# Designing a minibinder for ATP synthase subunit delta

The target is ATP synthase subunit delta from Psychromonas ingrahamii.

Target sequence: MSELTTVARPYARAAFEFAVDSNKIEAWSEMLFFTAEVVNNPTMVKILTSDKTAQELAELFLNVCEDQLDENGQNFIKIMAENGRLRFLPRVAQLFAALEDEHKKQVDVNVVSAYGLSKKQLDELSKSLEKRLARKVNLHCSIDKTLIAGMVVTVGDLVIDSSAKGQLGRLSNTLQS

Starting binder: SKEAKYMELKIVAAQLPQNLIEYVLIKMAGDPDAEEILKELEKMIKEKKKEMEQLQKELREMN

Predicted starting complex, target first:
């Protein structure tokens, strides 16, 4: 078990990072789920423990899976097969699912600021928002000088506007009512 | 329920690899008399792939 996790973890992290970067987390989750089911099949277990070479196993395994894998999934499986690591795919899928679950616990927060924020200011904002939202946050920052000062923080439909532009607008509306 | 749909997915996903492995092994053996068996396996594979894809779609929509 410890060896399975130690070997599988780098593959799971590499696949997950690629999936995040390409915005294909769900597709990768489904591909890895299927390859794990193939590895767990009793007939495939016998094939994987036979005298076949790594290249022969790669070719057979890819032929079994190819309609379920996109080009990047096929390349990933080929790398694992060439390294003799196909038997770790069930643990890779398991660790990928755990990474996916942790990723979903993050809340994407858009921060539009009048001026650039320092790393310290970003850290403080992240901690404040995490406490308020009871979730880890992933800050996406941009600059909009039309705000005059301060920032607008958006989380889904929730908007927290502490900008000078926003304060002047709210004061104007209050004076008109 | 989401758990019930996942159980259905696991069942289909356990069955489909067996058909695919059989298909690949028979096709790689190159037996000219295997055409009918390969066609039957292709039909079973297509049906199970559609079922698995539908279950995955339904699970995605429950999130």
């Amino acid at each position: 078990m410890s060896e399975l996790t130690t070997v599988a973890r780098p593959y799971a992290r590499a696949a997950f990072e690629f999936a995040v970067d390409s915005n294909k987390i769900e597709a990768w989750s489904e591909m890895l789920f299927f390859t794990a089911e193939v590895v767990n099949n009793p007939t495939m277990v016998k094939i994987l423990t036979s005298d076949k070479t790594a290249q022969e196993l790669a070719e057979l395994f890819l032929n079994v899976c190819e309609d379920q894998l996109d080009e990047n999934g096929q390349n990933f499986i080929k790398i694992m097969a060439e390294n003799g690591r196909l038997r770790f795919l069930p643990r890779v899928a398991q660790l990928f699912a755990a990474l996916e679950d942790e990723h979903k616990k993050q809340v994407d927060v858009n921060v539009v600021s009048a001026y650039g924020l320092s790393k310290k200011q970003l850290d403080e904002l992240s901690k404040s928002l995490e406490k308020r939202l009871a979730r880890k946050v992933n800050l996406h920052c941009s600059i909009d000088k039309t705000l005059i000062a301060g920032m607008v923080v958006t989380v889904g439909d929730l908007v927290i506007d502490s900008s000078a532009k926003g304060q002047l607008g709210r004061l104007s509306n209050t004076l008109q009512s | 329920s989401k758990e019930a749909k996942y159980m259905e997915l696991k069942i289909v996903a356990a069955q489909l690899p067996q058909n695919l492995i059989e298909y690949v092994l028979i096709k790689m053996a190159g037996d000219p008399d295997a055409e009918e068996i390969l066609k039957e396996l292709e039909k079973m594979i297509k049906e199970k792939k559609k079922e698995m894809e539908q279950l995955q779609k339904e699970l995605r929509e429950m999130n």

Every structure here is computed, and each reported effect comes from scoring a predicted interface, with nothing measured.

## The first helix against the target's Phe34 and Val38

Q: The binder's Pro17, in its first helix, rests against the target's Phe34, Glu37 and Val38. What does P17A do to predicted affinity?

A: It raises it greatly, and this becomes the best design so far. Ala17 keeps Phe34 and Val38 but lets go of Glu37. Alanine probably suits the spot because it is compact and nonpolar, and it restores the helical hydrogen bond that proline cannot donate.

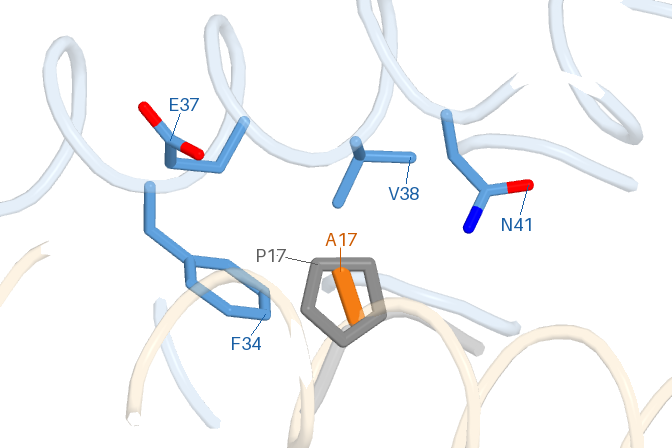
P17A beside the target's Phe34, Glu37, Val38 and Asn41, with the old side chain gray, the new one orange and target residues blue. Here and below, any dashes link polar atoms that lie close in one sampled model; the description keeps to bonds found in a majority of the models.

Q: The binder's Ala17 meets the target's Phe34 and Val38, and its Val24 meets Asn63 and Val64. Would A17R with V24L tighten or loosen the predicted grip?

A: Loosen it sharply, so both are dropped. The binder has no reliable placement, leaving no contacts to read. A long, charged arginine may not fit this hydrophobic spot, though Leu24 could share the blame.

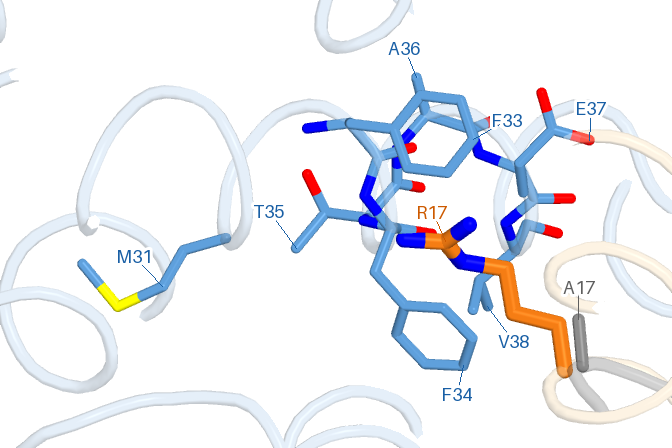
A17R, laid onto the earlier design's pose, near the target's Phe34, Glu37 and Val38.

Q: The binder's Leu20 lies against the target's Phe34, and its Val24 against Asn63 and Val64. After L20Q and V24P, how well is it expected to bind?

A: Much less well than the best design so far, which stays. Gln20 keeps Phe34 and hydrogen-bonds to the target's Gln68 and Val64 backbone, while Pro24 shifts to Leu60. Those bonds may not repay the loss of a hydrophobic leucine and the strain of proline within a helix.

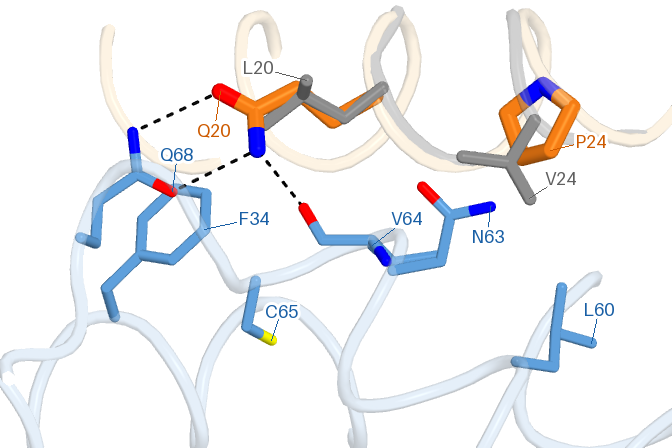
L20Q and V24P among the target's Phe34, Leu60, Asn63, Val64 and Gln68.

Q: The binder's Ala13 touches the target's Phe33, Ala17 touches Phe34 and Val38, and Leu20 touches Phe34. Is my colleague right that A13W, A17V and L20W together give weaker predicted binding than the best design so far?

A: Yes, far weaker, and none is kept. The prediction cannot settle on a bound arrangement. Enlarging three side chains on one face plausibly holds the helix off the target, but no single culprit can be named.

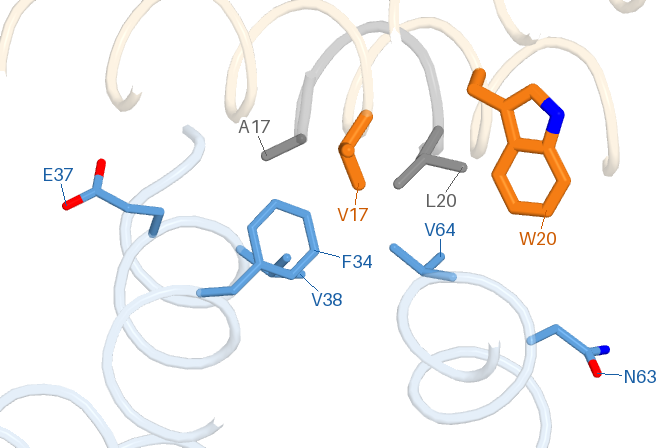
A17V and L20W, laid onto the earlier design's pose, near the target's Phe34, Val38 and Val64.

## The second helix and the outlying positions

Q: In the binder's second helix, Lys49 forms a salt bridge with the target's Asp67, and Gln56 leans on Glu30. In which direction do K49Q and Q56F push predicted binding?

A: Upward, and both are carried forward. Gln49 hydrogen-bonds to the target's Asp67 and Gln68, and Phe56 reaches Phe33 as well as Glu30. The binder's Ala13 also gains Glu37, and its Met52 gains Gln68. Both the aromatic packing and the hydrogen bonds could help, and this design does not separate them.

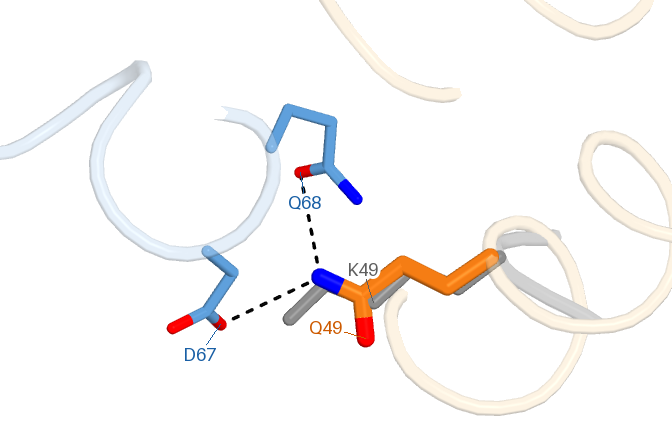
K49Q beside the target's Asp67 and Gln68.

Q: The binder's Asn19, in the first helix, and Leu38 and Lys39, in the second, make no lasting contact with the target. Tell me what N19Q, L38K and K39R do to predicted affinity.

A: They leave it about unchanged and are not adopted. The replacements also stay clear of the target, which probably explains the indifference.

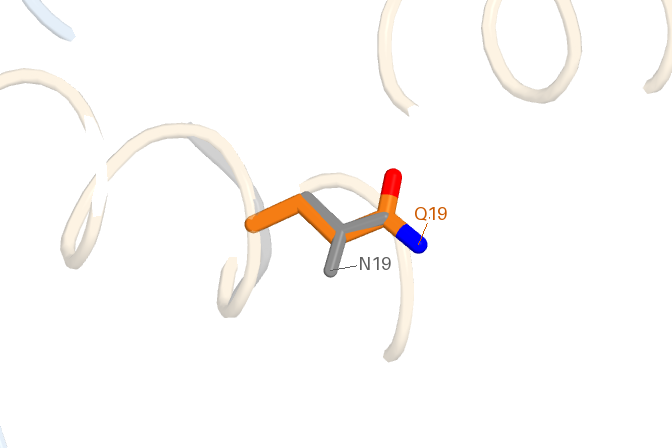
N19Q, with no target residue close enough to draw.

Q: The binder's Glu47, in the second helix, is off the interface, and its terminal Asn63 grazes the target's Lys104. Would E47T and N63Q tighten or loosen the modelled grip?

A: Neither, likely, so the best design so far stands. Thr47 stays away, while Gln63 hydrogen-bonds to the target's Lys104. An exposed bond at a flexible chain end may be worth little, since water competes for both partners.

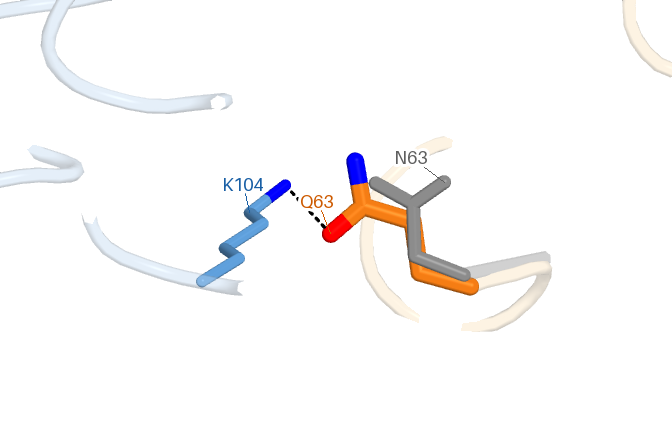
N63Q beside the target's Lys104.

Q: The binder's Phe56 covers the target's Glu30 and Phe33, and its Arg60 forms salt bridges with Glu26 and Glu30. After F56N and R60L, how well should it bind?

A: Probably less well, and both are discarded. Asn56 touches only Glu30, and Leu60 stays against Glu26 but cannot pair with its charge. The binder's Lys10 and Ala13 also stop packing against Glu37. Losing the ring, the salt bridges or both could explain the drop.

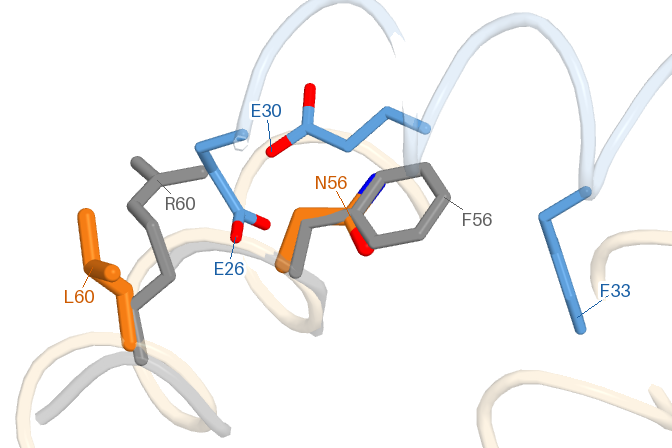
R60L and F56N by the target's Glu26, Glu30 and Phe33.

Q: The binder's Ala34, Glu36 and Glu61, all in the second helix, have no regular partner on the target. My colleague expects A34G, E36K and E61A to weaken binding relative to the best design so far; is that so?

A: No, predicted binding is comparable, and the set is left behind. The new residues also miss the target, so even a reversed charge seems to matter little here.

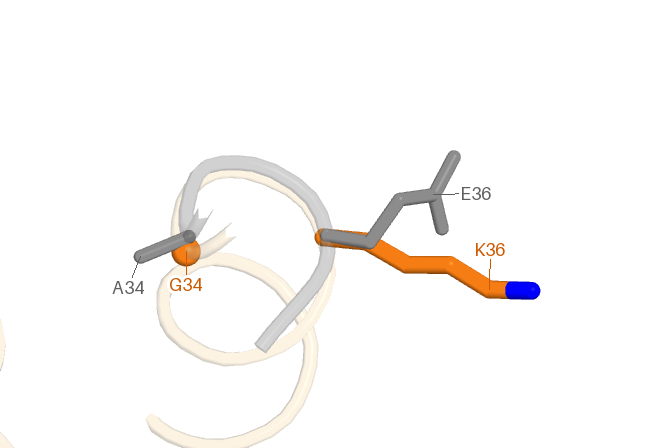
A34G and E36K, with no target residue within drawing range.

Q: The binder's Ile11, in the first helix, and Ala34 and Glu53, in the second, sit outside the contact surface. Which way do I11T, A34G and E53A move predicted binding?

A: Upward, and all three join the best design so far. None of the new residues consistently touches the target, so the contacts do not explain the gain. A34G also appeared in the previous, neutral design, but no mutation here is tested alone.

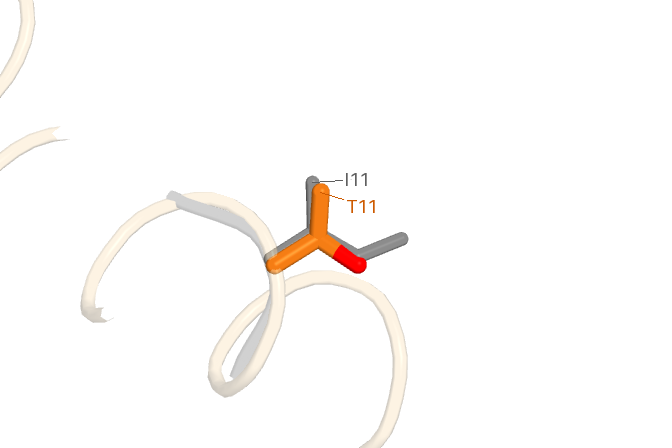
I11T, with no target residue near enough to show.

## Around the target's Phe33, Phe34 and Glu37

Q: The binder's Leu16 touches the target's Phe34, Gln49 hydrogen-bonds to Asp67 and Gln68, and Phe56 meets Glu30 and Phe33. What do L16M, Q49L and F56V do to predicted affinity?

A: They lower it greatly and are set aside. Met16 keeps Phe34 and adds Gln68, but Leu49 only brushes Gln68 and Val56 only skims Glu30. The binder's Met52 also leaves Phe34. The second helix seems to lose both its polar and its aromatic footholds.

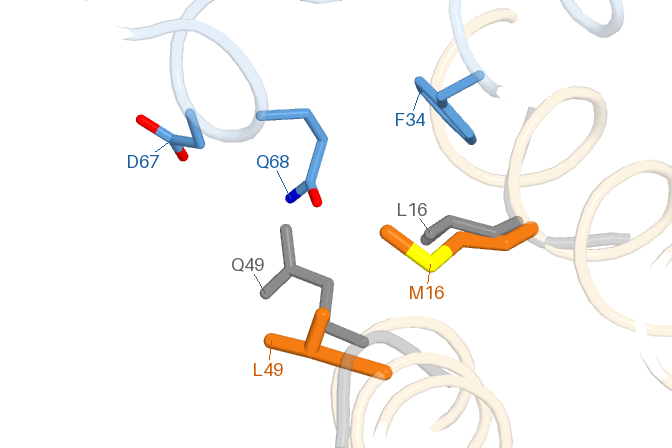
L16M and Q49L near the target's Phe34, Asp67 and Gln68.

Q: The binder's Ala13 nestles against the target's Phe33 and Glu37. Would A13D tighten or loosen the predicted grip?

A: Loosen it, so alanine stays. Asp13 touches the same residues but brings a negative charge close to the target's Glu37, and repulsion is the likely cost. Contacts shift elsewhere too: the binder's Gln49 loses its bond to Asp67, and its Met52 loses Phe34.

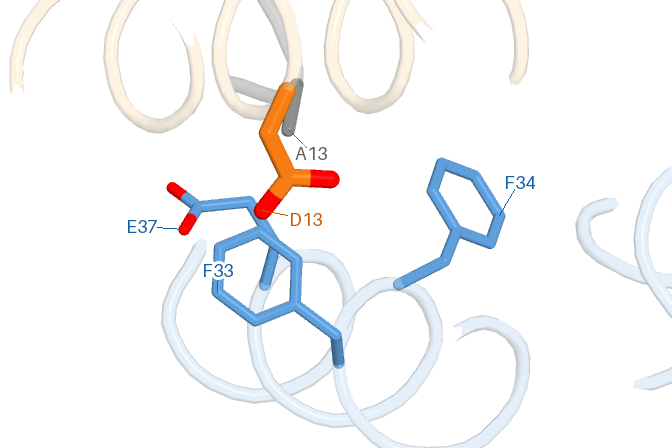
A13D by the target's Phe33, Phe34 and Glu37.

Q: The binder's Ala13 and Phe56 both touch the target's Phe33, with Ala13 also on Glu37 and Phe56 on Glu30. After A13Y and F56Y, how well is it expected to bind?

A: Far less well, and neither is retained. Tyr13 adds the target's Phe34, but the binder's Tyr56 and Tyr6 both lose Phe33. A bulky ring at position 13 may crowd its neighbors away, although the new hydroxyl at 56 could also contribute.

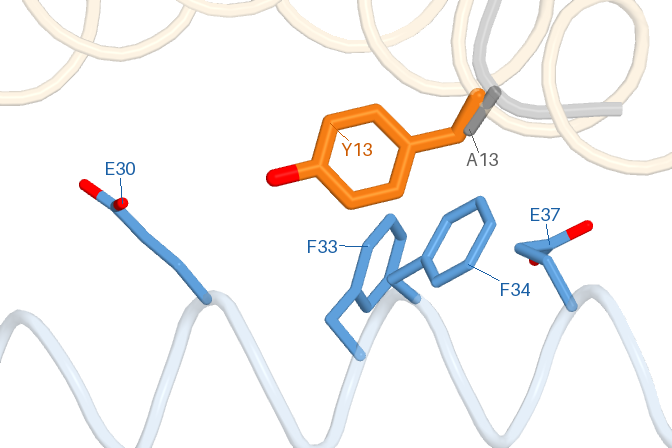
A13Y among the target's Glu30, Phe33, Phe34 and Glu37.

Q: The binder's Ala17 sits on the target's Phe34 and Val38, and its Met52 also touches Phe34. Do you share my colleague's view that A17L with M52L will bind more poorly than the best design so far?

A: Yes, the prediction is much poorer, and both are rejected. Leu17 touches Val38 and Asn41, and Leu52 makes only glancing contact with Phe34 and Gln68. The binder's Gln18 loses its hydrogen bond to Asn41, and its Leu25 leaves Ile47. Leucine may be too large at 17, too short at 52, or both.

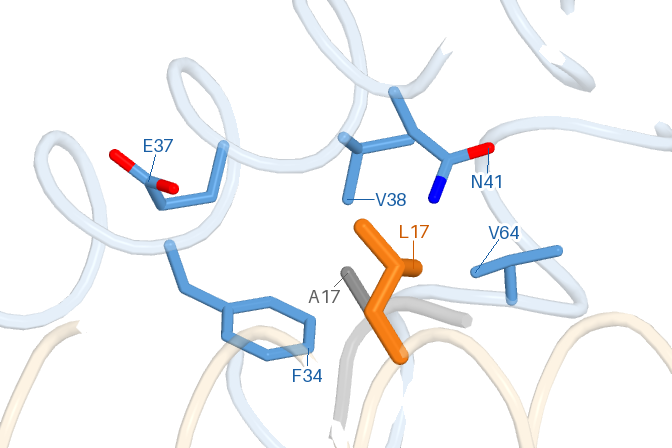
A17L near the target's Phe34, Glu37, Val38, Asn41 and Val64.

Q: The binder's Phe56 spans the target's Glu30 and Phe33. In which direction does F56W push predicted binding?

A: Nowhere much, so phenylalanine remains. Trp56 keeps both partners, and the binder's Arg60 adds a hydrogen bond to the backbone of the target's Glu26. This spot apparently has room for a larger ring without rewarding it.

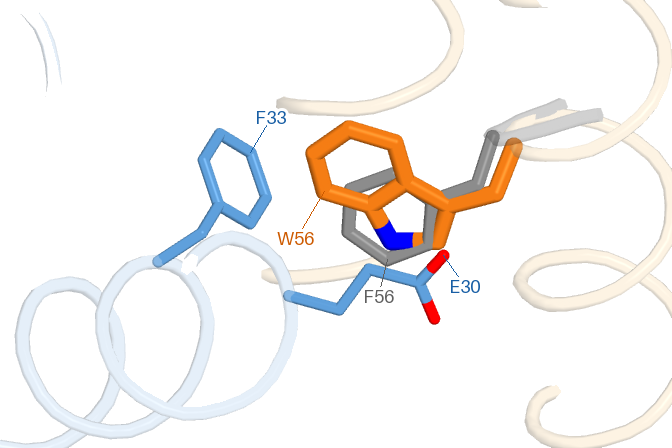
F56W against the target's Glu30 and Phe33.

Q: The binder's Leu16 and Leu20 both press on the target's Phe34. Tell me what L16F and L20I do to predicted affinity.

A: They lower it, and the leucines stay. Both replacements keep Phe34, with Phe16 adding Gln68 and Ile20 adding Val64. However, the binder's Ala17 loses Phe34, and its Gln49 no longer bonds to Asp67 or Gln68. Shape seems to matter here, beyond being hydrophobic.

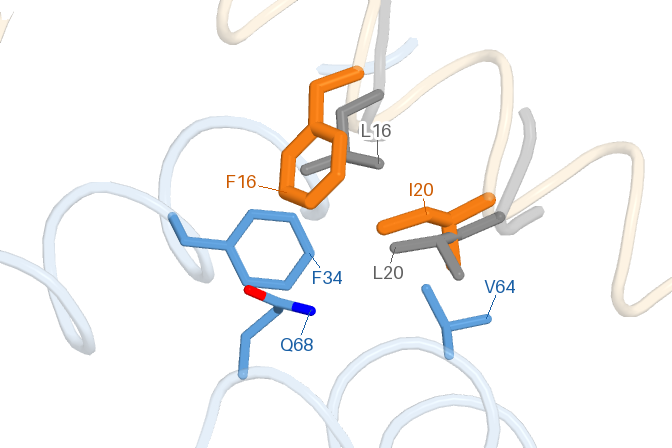
L20I and L16F by the target's Phe34, Val64 and Gln68.

Q: The binder's Phe56 lies across the target's Glu30 and Phe33. Would F56V alone tighten or loosen the modelled grip?

A: Loosen it, so it is not kept. Val56 reaches only Glu30, and the binder's Lys10 and Ala13 no longer pack against Glu37. Since tryptophan is tolerated, this suggests that position 56 needs enough reach to touch the target's Phe33.

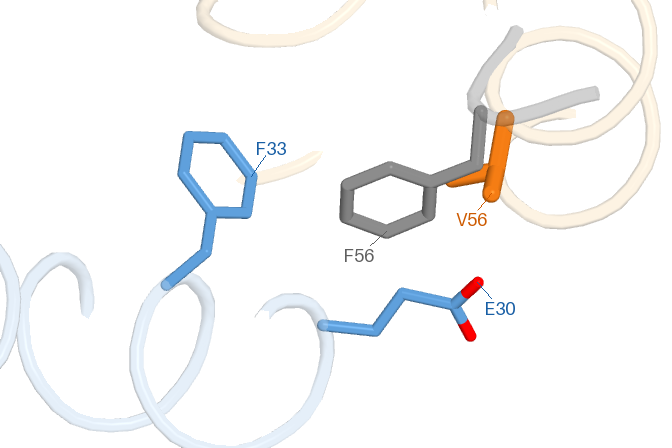
F56V beside the target's Glu30 and Phe33.

Q: The binder's Ala13 meets the target's Phe33 and Glu37, Leu20 meets Phe34, and Leu25 meets Ile47. After A13P, L20V and L25G, how well should it bind?

A: Probably far less well, and the best design so far is unchanged. Pro13 keeps only Phe33, Val20 trades Phe34 for Val64, and Gly25 has no stable partner. The binder's Tyr6 and Lys10 also lose Phe33. Proline and glycine may unsettle the helix while the shorter side chains give up hydrophobic contact.

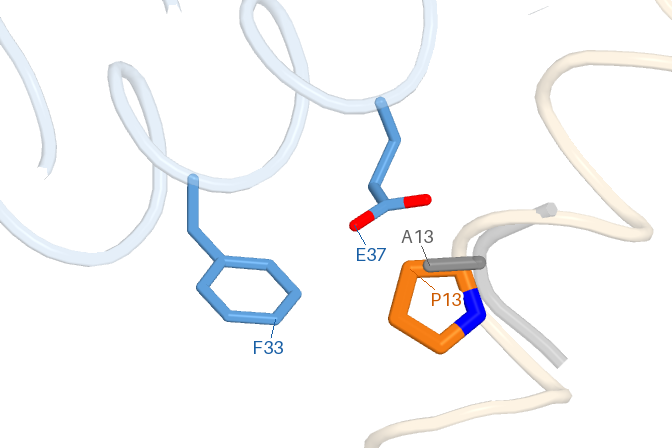
A13P next to the target's Phe33 and Glu37.

## What this target wants from a binder

The best design overall carries I11T, P17A, A34G, K49Q, E53A and Q56F. It is predicted to bind far better than the starting binder, with a confidently modelled interface.

Final binder: SKEAKYMELKTVAAQLAQNLIEYVLIKMAGDPDGEEILKELEKMIKEKQKEMAQLFKELREMN

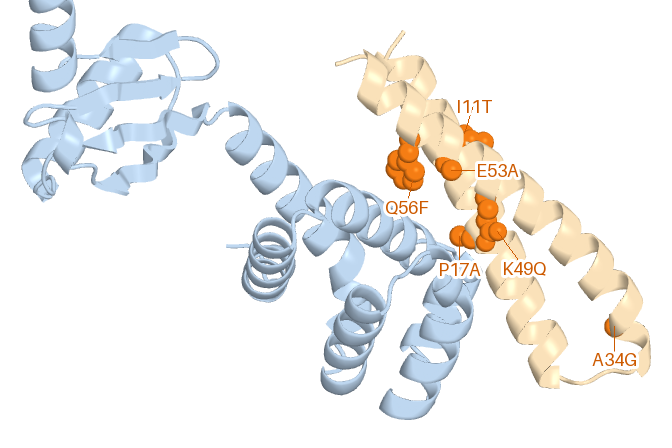
The whole final complex, with the target pale blue, the binder pale orange and side chains that differ from the start as orange spheres.

The predictions favor an unbroken first helix lying closely across the target's Phe33, Phe34 and Val38. Alanine suits binder positions 13 and 17, and leucine suits 16 and 20, against Phe34. The binder's Ile21, Val24, Leu25 and Met28 extend this hydrophobic face toward the target's Met44, Val64, Ile47 and Leu60, while its Tyr6 and Leu9 cover Phe33.

On the second helix, the predictions favor phenylalanine or tryptophan at 56, reaching the target's Phe33, with Met52 against Phe34. Polar binder residues line the edges: Lys10 pairs with Glu37, Gln18 with Asn41, Gln49 with Asp67 and Gln68, and Arg60 with Glu26 and Glu30. None of these polar residues is tested alone.

The predictions argue against a negative charge at binder position 13, proline at 17 and a short side chain at 56. Bulk at 13 or 17, and proline or glycine elsewhere on the first helix's contact face, also look costly, though that evidence comes from combined mutations. A new contact alone is a poor guide, since several designs gain one and still fall in predicted affinity.